Side-chain replacements in a minibinder against ribosomal protein uL13

The target was large ribosomal subunit protein uL13 from the Parcubacteria group.

Target sequence: MKHTIDAKGKVPGRIATQVAVLLMGKNRTDFSRNAIPEVEVEVINVKDLSLDANKLRDKKYARHSLYPGGLTLESMSHVVATKGPKEVLRRAVYGMLPKNKLRPRMMKNLKIHE

Starting binder sequence: DDYYPFEDFEDFEEFERELQEIMAEILAEIRAAAAANGGEYLEEEISYYYQIFRQLRQNFLDYEEERRRRQQ

Modelled complex:
Amino acid sequence: MKHTIDAKGKVPGRIATQVAVLLMGKNRTDFSRNAIPEVEVEVINVKDLSLDANKLRDKKYARHSLYPGGLTLESMSHVVATKGPKEVLRRAVYGMLPKNKLRPRMMKNLKIHE
Amino acid sequence: DDYYPFEDFEDFEEFERELQEIMAEILAEIRAAAAANGGEYLEEEISYYYQIFRQLRQNFLDYEEERRRRQQ
């Protein structure tokens, strides 16, 4: 079963919650049969994602670096400028999913269209 | 990765309201699929979604507790 979610005008956390529920639901239904995934989640119109101006300015993502002092902060506006709003949504979905070995596989069932 | 998506919700009540809306949509979809195929919907699938929602509610509460602990 394929789900298409329209992100136009929606905040990332709401979309991410909906996406995460669908991705987790797919994990259960694949238990009895595992040949081909039956659930795929697509998100469209991500370029029109609603991003709060204050969060764009003030929200920071933690980013590990390879040199001493290791941790840097990356603004949401910088992420949007360098990687696009789809990366904001991808990080939101990733943060909603359970922290286990299946999380990368669940993320593969997610397709984000700008 | 921190709990960034939970930051888009003002409090637990707002998050819970969103989960209830998602629940209603999913249950309606499952029931419609069962009706369209002439089959019966699976009680276990519905129960599994309820387990997912219970887990997500707990994850939000853990996020709030973690944030409060970091602010002490």
């Amino acid at each position: 079963m394929k789900h298409t979610i329209d992100a136009k005008g929606k905040v990332p956390g709401r979309i991410a919650t909906q996406v995460a529920v669908l991705l987790m639901g797919k994990n259960r239904t694949d238990f009895s049969r595992n040949a081909i995934p039956e659930v795929e989640v697509e998100v469209i119109n991500v370029k029109d994602l609603s991003l709060d101006a204050n969060k764009l300015r003030d929200k920071k993502y933690a980013r590990h670096s390879l040199y001493p002092g290791g941790l840097t902060l990356e603004s949401m506006s910088h992420v949007v400028a360098t990687k696009g709003p789809k990366e904001v949504l991808r990080r939101a979905v990733y943060g909603m999913l359970p922290k286990n070995k299946l999380r990368p596989r669940m993320m593969k069932n997610l397709k984000i269209h700008e | 990765d921190d709990y960034y998506p939970f930051e888009d919700f003002e409090d637990f009540e707002e998050f819970e309201r969103e989960l209830q809306e998602i629940m209603a949509e999913i249950l309606a979809e499952i029931r419609a699929a069962a009706a369209a195929n002439g089959g019966e919907y699976l009680e276990e699938e519905i129960s599994y979604y309820y387990q997912i929602f219970r887990q997500l509610r707990q994850n939000f509460l853990d996020y709030e507790e973690e944030r409060r602990r970091r602010q002490q």

All structures and binding effects described here were predicted by computation, and none was measured in a laboratory.

The first candidate, P5A, was probably a stronger binder than the starting design. In the binder's first helix, Pro5 had rested against target Ala92, Gly95 and Met96. Alanine kept Met96 and reached Gly13, while binder Tyr4 gained target Arg91. Removing the rigid proline ring may have let this helix settle more comfortably. P5A became the baseline.

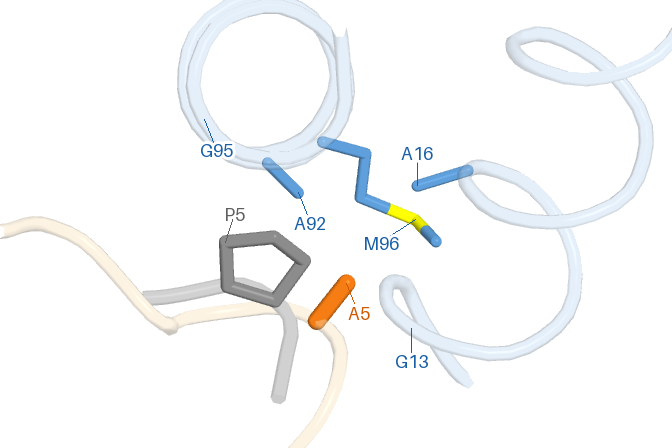
P5A near target Gly13, Ala92, Gly95 and Met96, with the old side chain gray, the new one orange and target residues blue. Dashes in these pictures mark polar contacts in a single prediction; the description keeps to bonds found in a majority of the models.

After D2S+F9T, predicted binding deteriorated sharply. Of these two binder loop residues, Asp2 had only grazed target Gly95, whereas Phe9 had lain against Gly13 and Arg14. The candidate could not be placed reliably. Loss of the aromatic ring seemed the likelier cause, although the replacements were not separated.

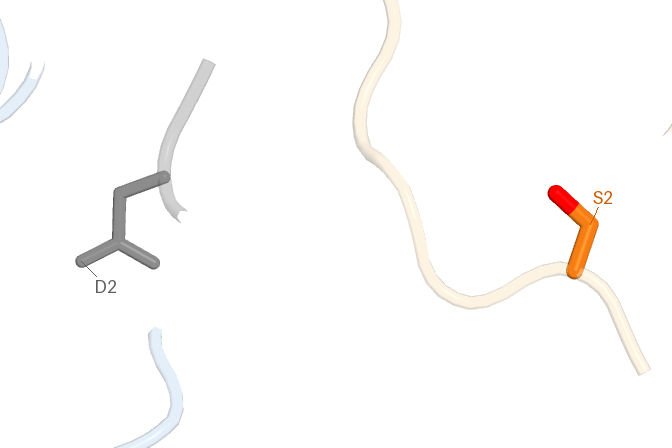
D2S laid onto the baseline pose, with no target residue near enough to draw.

Next came D8P+F9S+I26V, and expected affinity worsened greatly, leaving no dependable pose. Binder Asp8 had hydrogen-bonded to the target's Gly13 backbone and formed a salt bridge with Lys55, and a proline side chain can do neither. The binder also gave up the Phe9 ring and shortened Ile26, which had touched target Leu22. Any of these could have contributed.

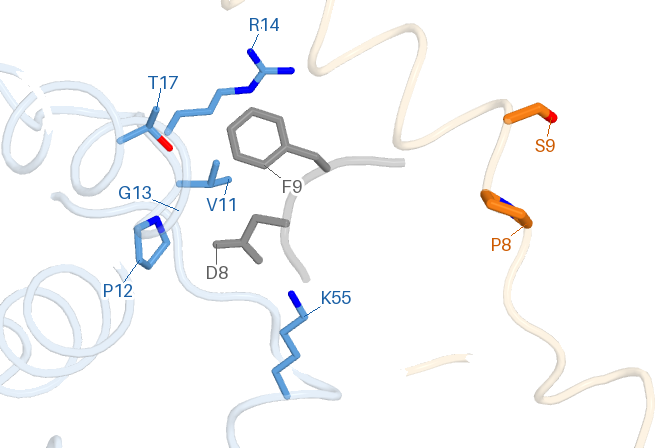
D8P and F9S laid onto the baseline pose near target Gly13, Arg14 and Lys55.

The complex bearing F9H+F15M+F53W was likely far looser than the baseline complex, and its arrangement was uncertain. Besides Phe9, the binder lost Phe15, which had met target Thr17 and Met96 from the second helix, and Phe53, which had met Val21 from the third. Polarity, flexibility and bulk all changed together, so no single cause emerged.

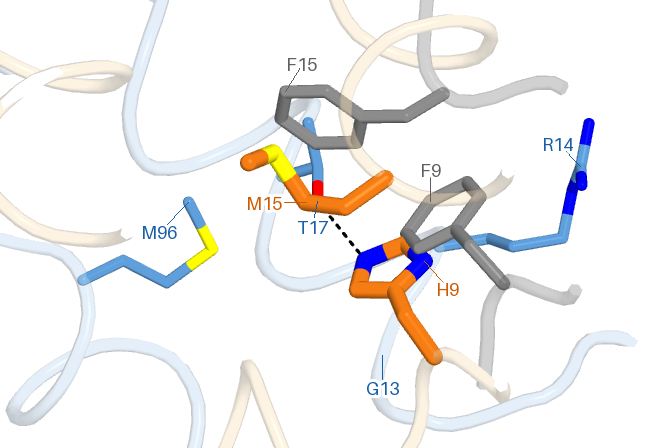
F9H and F15M beside target Gly13, Arg14, Thr17 and Met96.

Against the baseline, E7Y+E14V was probably the weaker binder. Tyrosine at binder position 7 still touched target Lys59 but could not keep the glutamate's salt bridge. In the second helix, valine lost both the packing and the salt bridge that Glu14 had made with target Arg14. Removing two acids from a basic surface plausibly explained the decline.

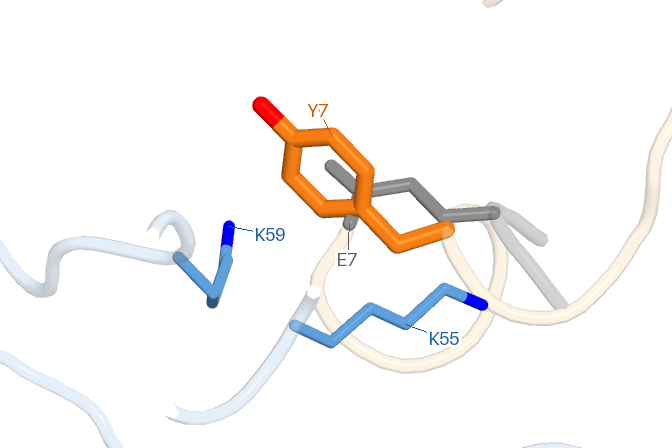
E7Y beside target Lys55 and Lys59.

Modelled binding improved after Y48H+N59R, both in the binder's third helix. His48 kept the tyrosine's hydrogen bond to the target's Met24 backbone and its contact with Gly25, though not with Arg28. Binder Asn59 had made no lasting contact, but the longer arginine lay against target Met96 and hydrogen-bonded to the backbones of Gly95 and Met96. Arginine is a good donor to exposed carbonyls, making this an attractive explanation, though it was not tested alone. Both replacements joined the baseline.

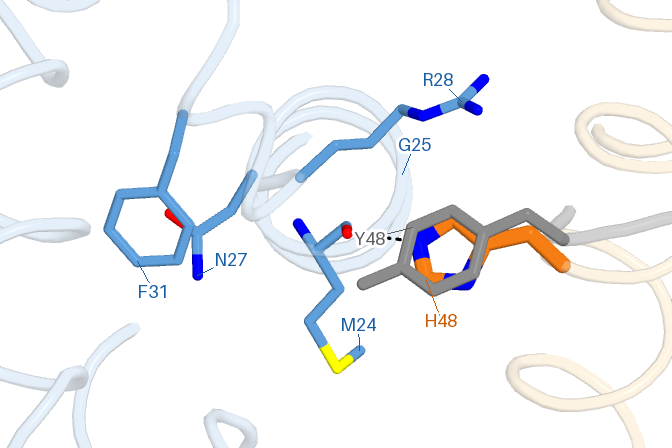
Y48H beside target Met24, Gly25 and Arg28.

With F9L, predicted affinity fell steeply. Leucine in the binder's loop kept target Gly13 but lost Arg14. Elsewhere, binder Phe15 left target Met96 and binder Glu29 lost its hydrogen bond to target His3. This single replacement suggested that being hydrophobic was not enough here: a flat ring can cover a glycine and the neighbouring arginine in a way that a branched chain may not.

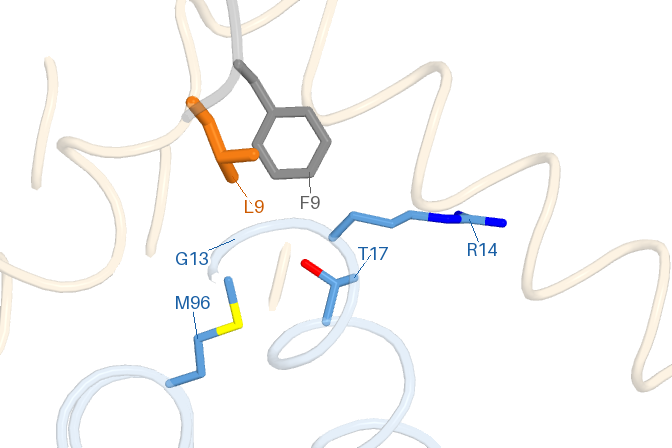
F9L beside target Gly13, Arg14, Thr17 and Met96.

Y4W+F9E+R59M likely gave a much looser complex, with no trustworthy placement. Tryptophan enlarged binder Tyr4, which had sat against target Lys59, Tyr61 and Arg91, and methionine could not supply the hydrogen bonds of binder Arg59. Glutamate at position 9 offered a charge complementary to target Arg14, but again removed the ring. The three effects could not be disentangled.

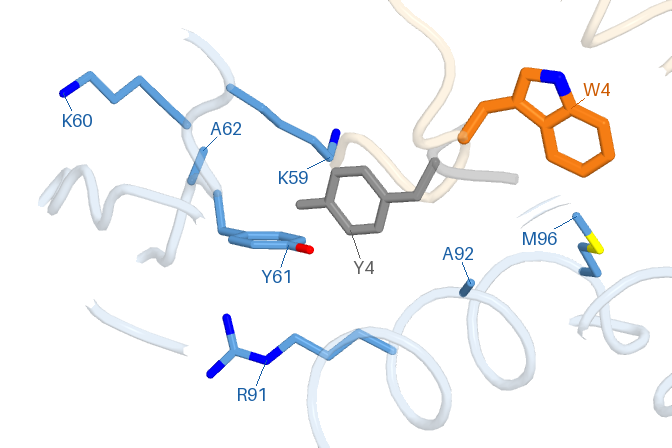
Y4W among target Lys59, Tyr61, Arg91 and Ala92.

E18H+L56V probably bound about as well as the baseline. In the binder's second helix, His18 exchanged a salt bridge with target Arg14 for hydrogen bonds to that residue's side chain and backbone, and also touched Thr17. In the third, Val56 still reached target Met24. Binder Glu14 and Phe15 lost some packing, so gains and losses may have cancelled. The pair was not carried forward.

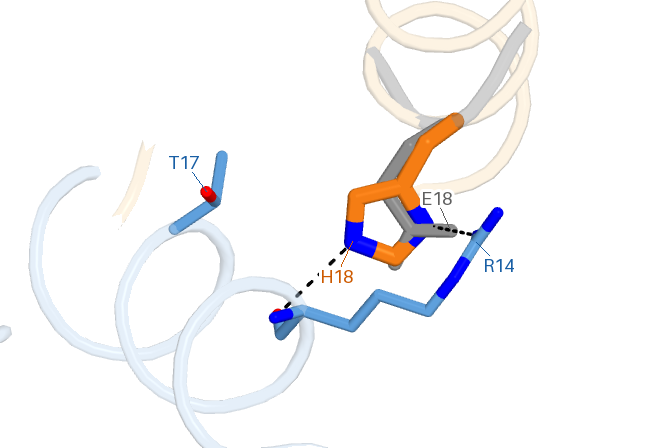
E18H beside target Arg14 and Thr17.

Computed binding deteriorated greatly after E7Y+L56F+R59H. Binder Phe56 spread from target Met24 onto Ala20, Val21 and Met96. However, binder His59 only brushed Met96, without the arginine's backbone hydrogen bonds, and Tyr7 gave up the salt bridge to target Lys59. Binder Phe9 and Glu14 also lost packing against target Arg14. Wider hydrophobic contact at one site evidently did not guarantee a better interface.

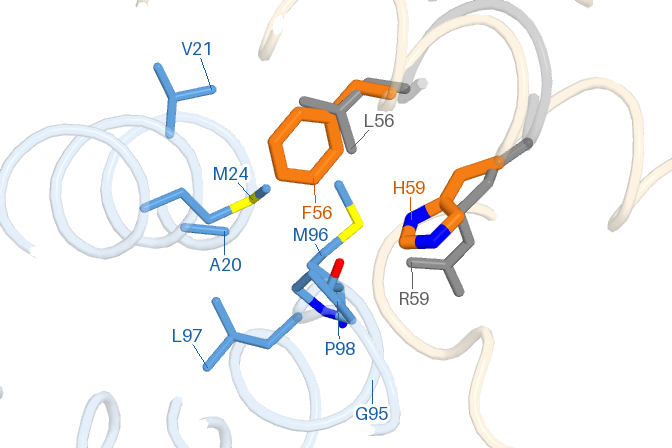
L56F and R59H near target Ala20, Val21, Met24, Gly95 and Met96.

The next candidate was I22A, whose expected affinity dropped a long way. From the binder's second helix, Ile22 had covered target Thr17, Gln18 and Val21, a patch that alanine could scarcely reach. The binder shifted, gaining contacts along its third helix while its Asp8 lost the salt bridge to target Lys55. The bulk of isoleucine thus appeared to help position the whole binder.

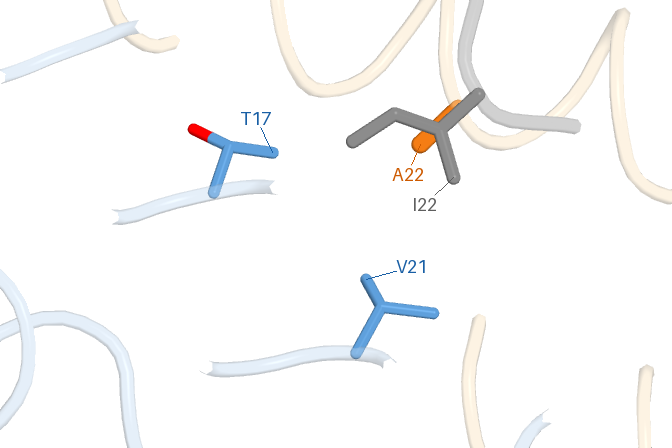
I22A near target Thr17 and Val21, with the old binder laid onto the new pose.

The complex with E7S+F53L was likely about as tight as the baseline complex. Binder Ser7 lost the salt bridge to target Lys59, but kept a backbone hydrogen bond with Lys55 and added another hydrogen bond to it. Binder Leu53 met target Val21 as phenylalanine had. Neither that salt bridge nor that ring seemed essential when a suitable substitute was present. The baseline stayed unchanged.

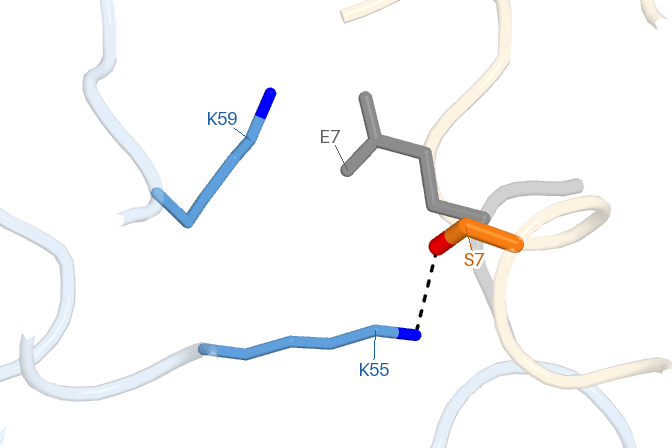
E7S beside target Lys55 and Lys59.

Compared with the baseline, A5Y was probably a far weaker binder. Tyrosine left the alanine's target partners, Gly13 and Met96, for Tyr61, Arg91, Ala92 and Gly95. Its binder neighbour Tyr4 lost Tyr61 and Arg91 in turn, suggesting that the two rings competed for one surface and that position 5 suited a small residue.

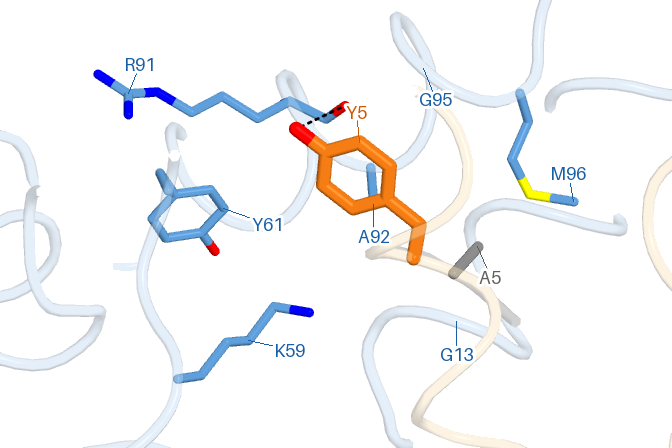
A5Y among target Gly13, Tyr61, Arg91, Ala92, Gly95 and Met96.

Predicted binding remained comparable after Y4V. In the binder's first helix, valine held on to target Lys59 and Tyr61 and traded Arg91 for Ala92, although binder Phe15 lost target Thr17 and Met96. Position 4 apparently did not need an aromatic ring. The replacement was not kept.

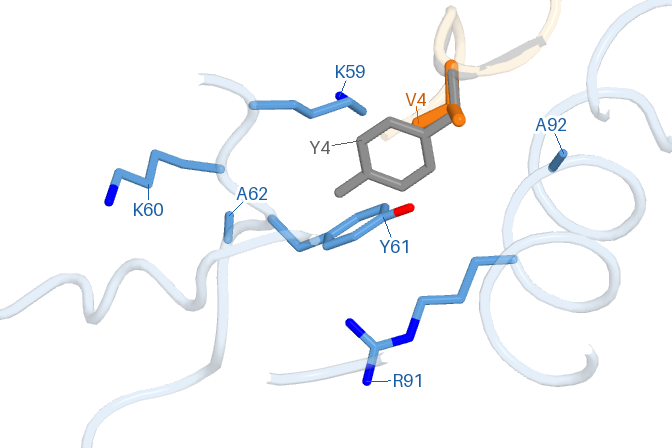
Y4V among target Lys59, Tyr61, Arg91 and Ala92.

With Y4E+E14D+Q55M, modelled affinity improved. Binder Glu4 lay against target Lys59, Tyr61 and Ala92 and hydrogen-bonded to Tyr61, bringing negative charge to a basic region. The shorter Asp14 preserved the salt bridge to target Arg14. In the third helix, Met55 made a hydrophobic contact with target Met24, where glutamine had had no stable partner. Binder Glu7 also exchanged its backbone hydrogen bond with target Lys55 for a salt bridge. No replacement could be credited alone, and all three entered the baseline.

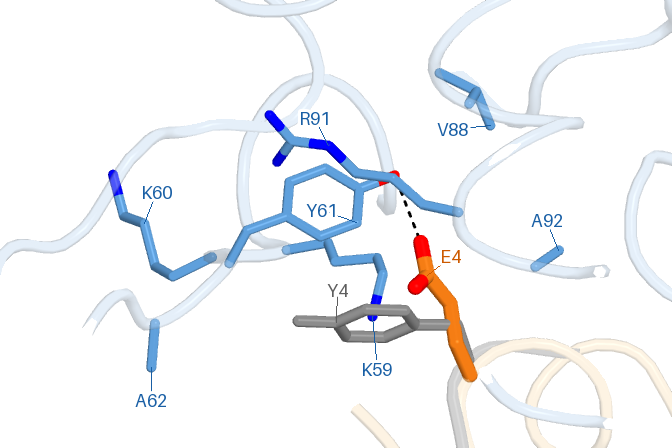
Y4E among target Lys59, Tyr61, Arg91 and Ala92.

The complex bearing E7Y+E45Y was likely far looser, and no reliable pose emerged. Binder Glu7 had paired with target Lys55 and Lys59, while Glu45, in the third helix, had paired with Lys26 and leaned on Arg28. Neutral tyrosines cannot form salt bridges, so attraction may have weakened at two separate parts of the interface.

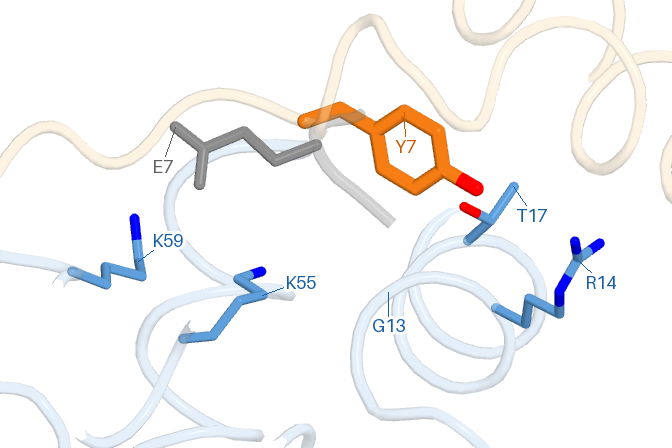
E7Y laid onto the baseline pose near target Gly13, Arg14, Lys55 and Lys59.

E7G+E25R+E45I was probably a much weaker binder than the baseline. None of the new residues held a steady contact. The salt bridges of binder Glu7 and Glu45 disappeared, whereas Glu25 had only skimmed target Gln18. The binder moved, and its Glu4 lost the hydrogen bond to target Tyr61. Reduced negative charge was a plausible cause, and glycine may also have loosened the first helix.

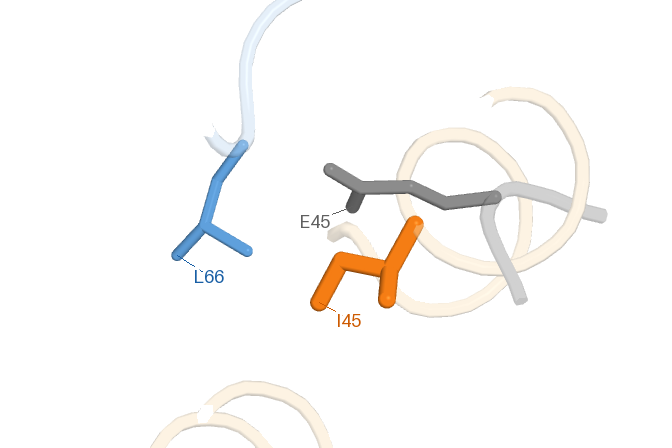
E45I near target Leu66, with the old binder laid onto the new pose.

The best design overall carried Y4E+P5A+E14D+Y48H+Q55M+N59R. It was predicted to bind far better than the starting design, with a confidently modelled interface.

Final binder sequence: DDYEAFEDFEDFEDFERELQEIMAEILAEIRAAAAANGGEYLEEEISHYYQIFRMLRQRFLDYEEERRRRQQ

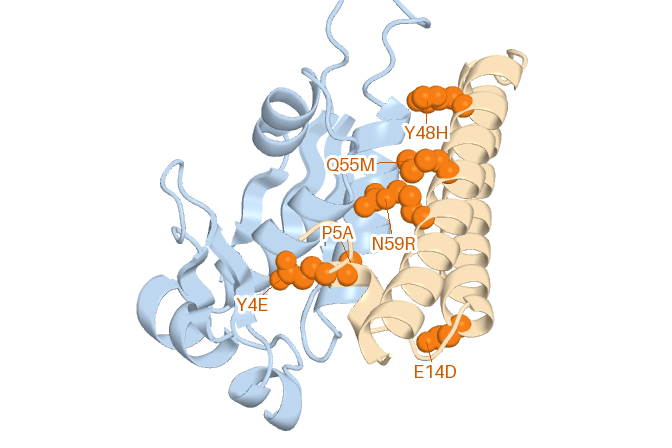
The whole final complex, with the target pale blue, the binder pale orange and side chains that differ from the start as orange spheres.

Taken together, the predictions favored a binder with phenylalanine at position 9 over target Gly13 and Arg14, isoleucine at 22 against Thr17, Gln18 and Val21, and a small alanine at 5. Single replacements supported each of these. With the lesser certainty of grouped replacements, they favored binder Arg59 reaching the backbone of target Gly95 and Met96, binder His48 and Met55 around target Met24, and acids at binder positions 4, 7, 8, 14 and 45 facing the target's lysines and arginines.

The predictions tolerated valine at binder position 4, serine at 7 together with leucine at 53, and histidine at 18 together with valine at 56, all of which kept contact with the target. They argued against replacing Phe9, shrinking Ile22, placing a large ring at position 5, or combining replacements that stripped away the Arg59 hydrogen bonds or several salt bridges at once.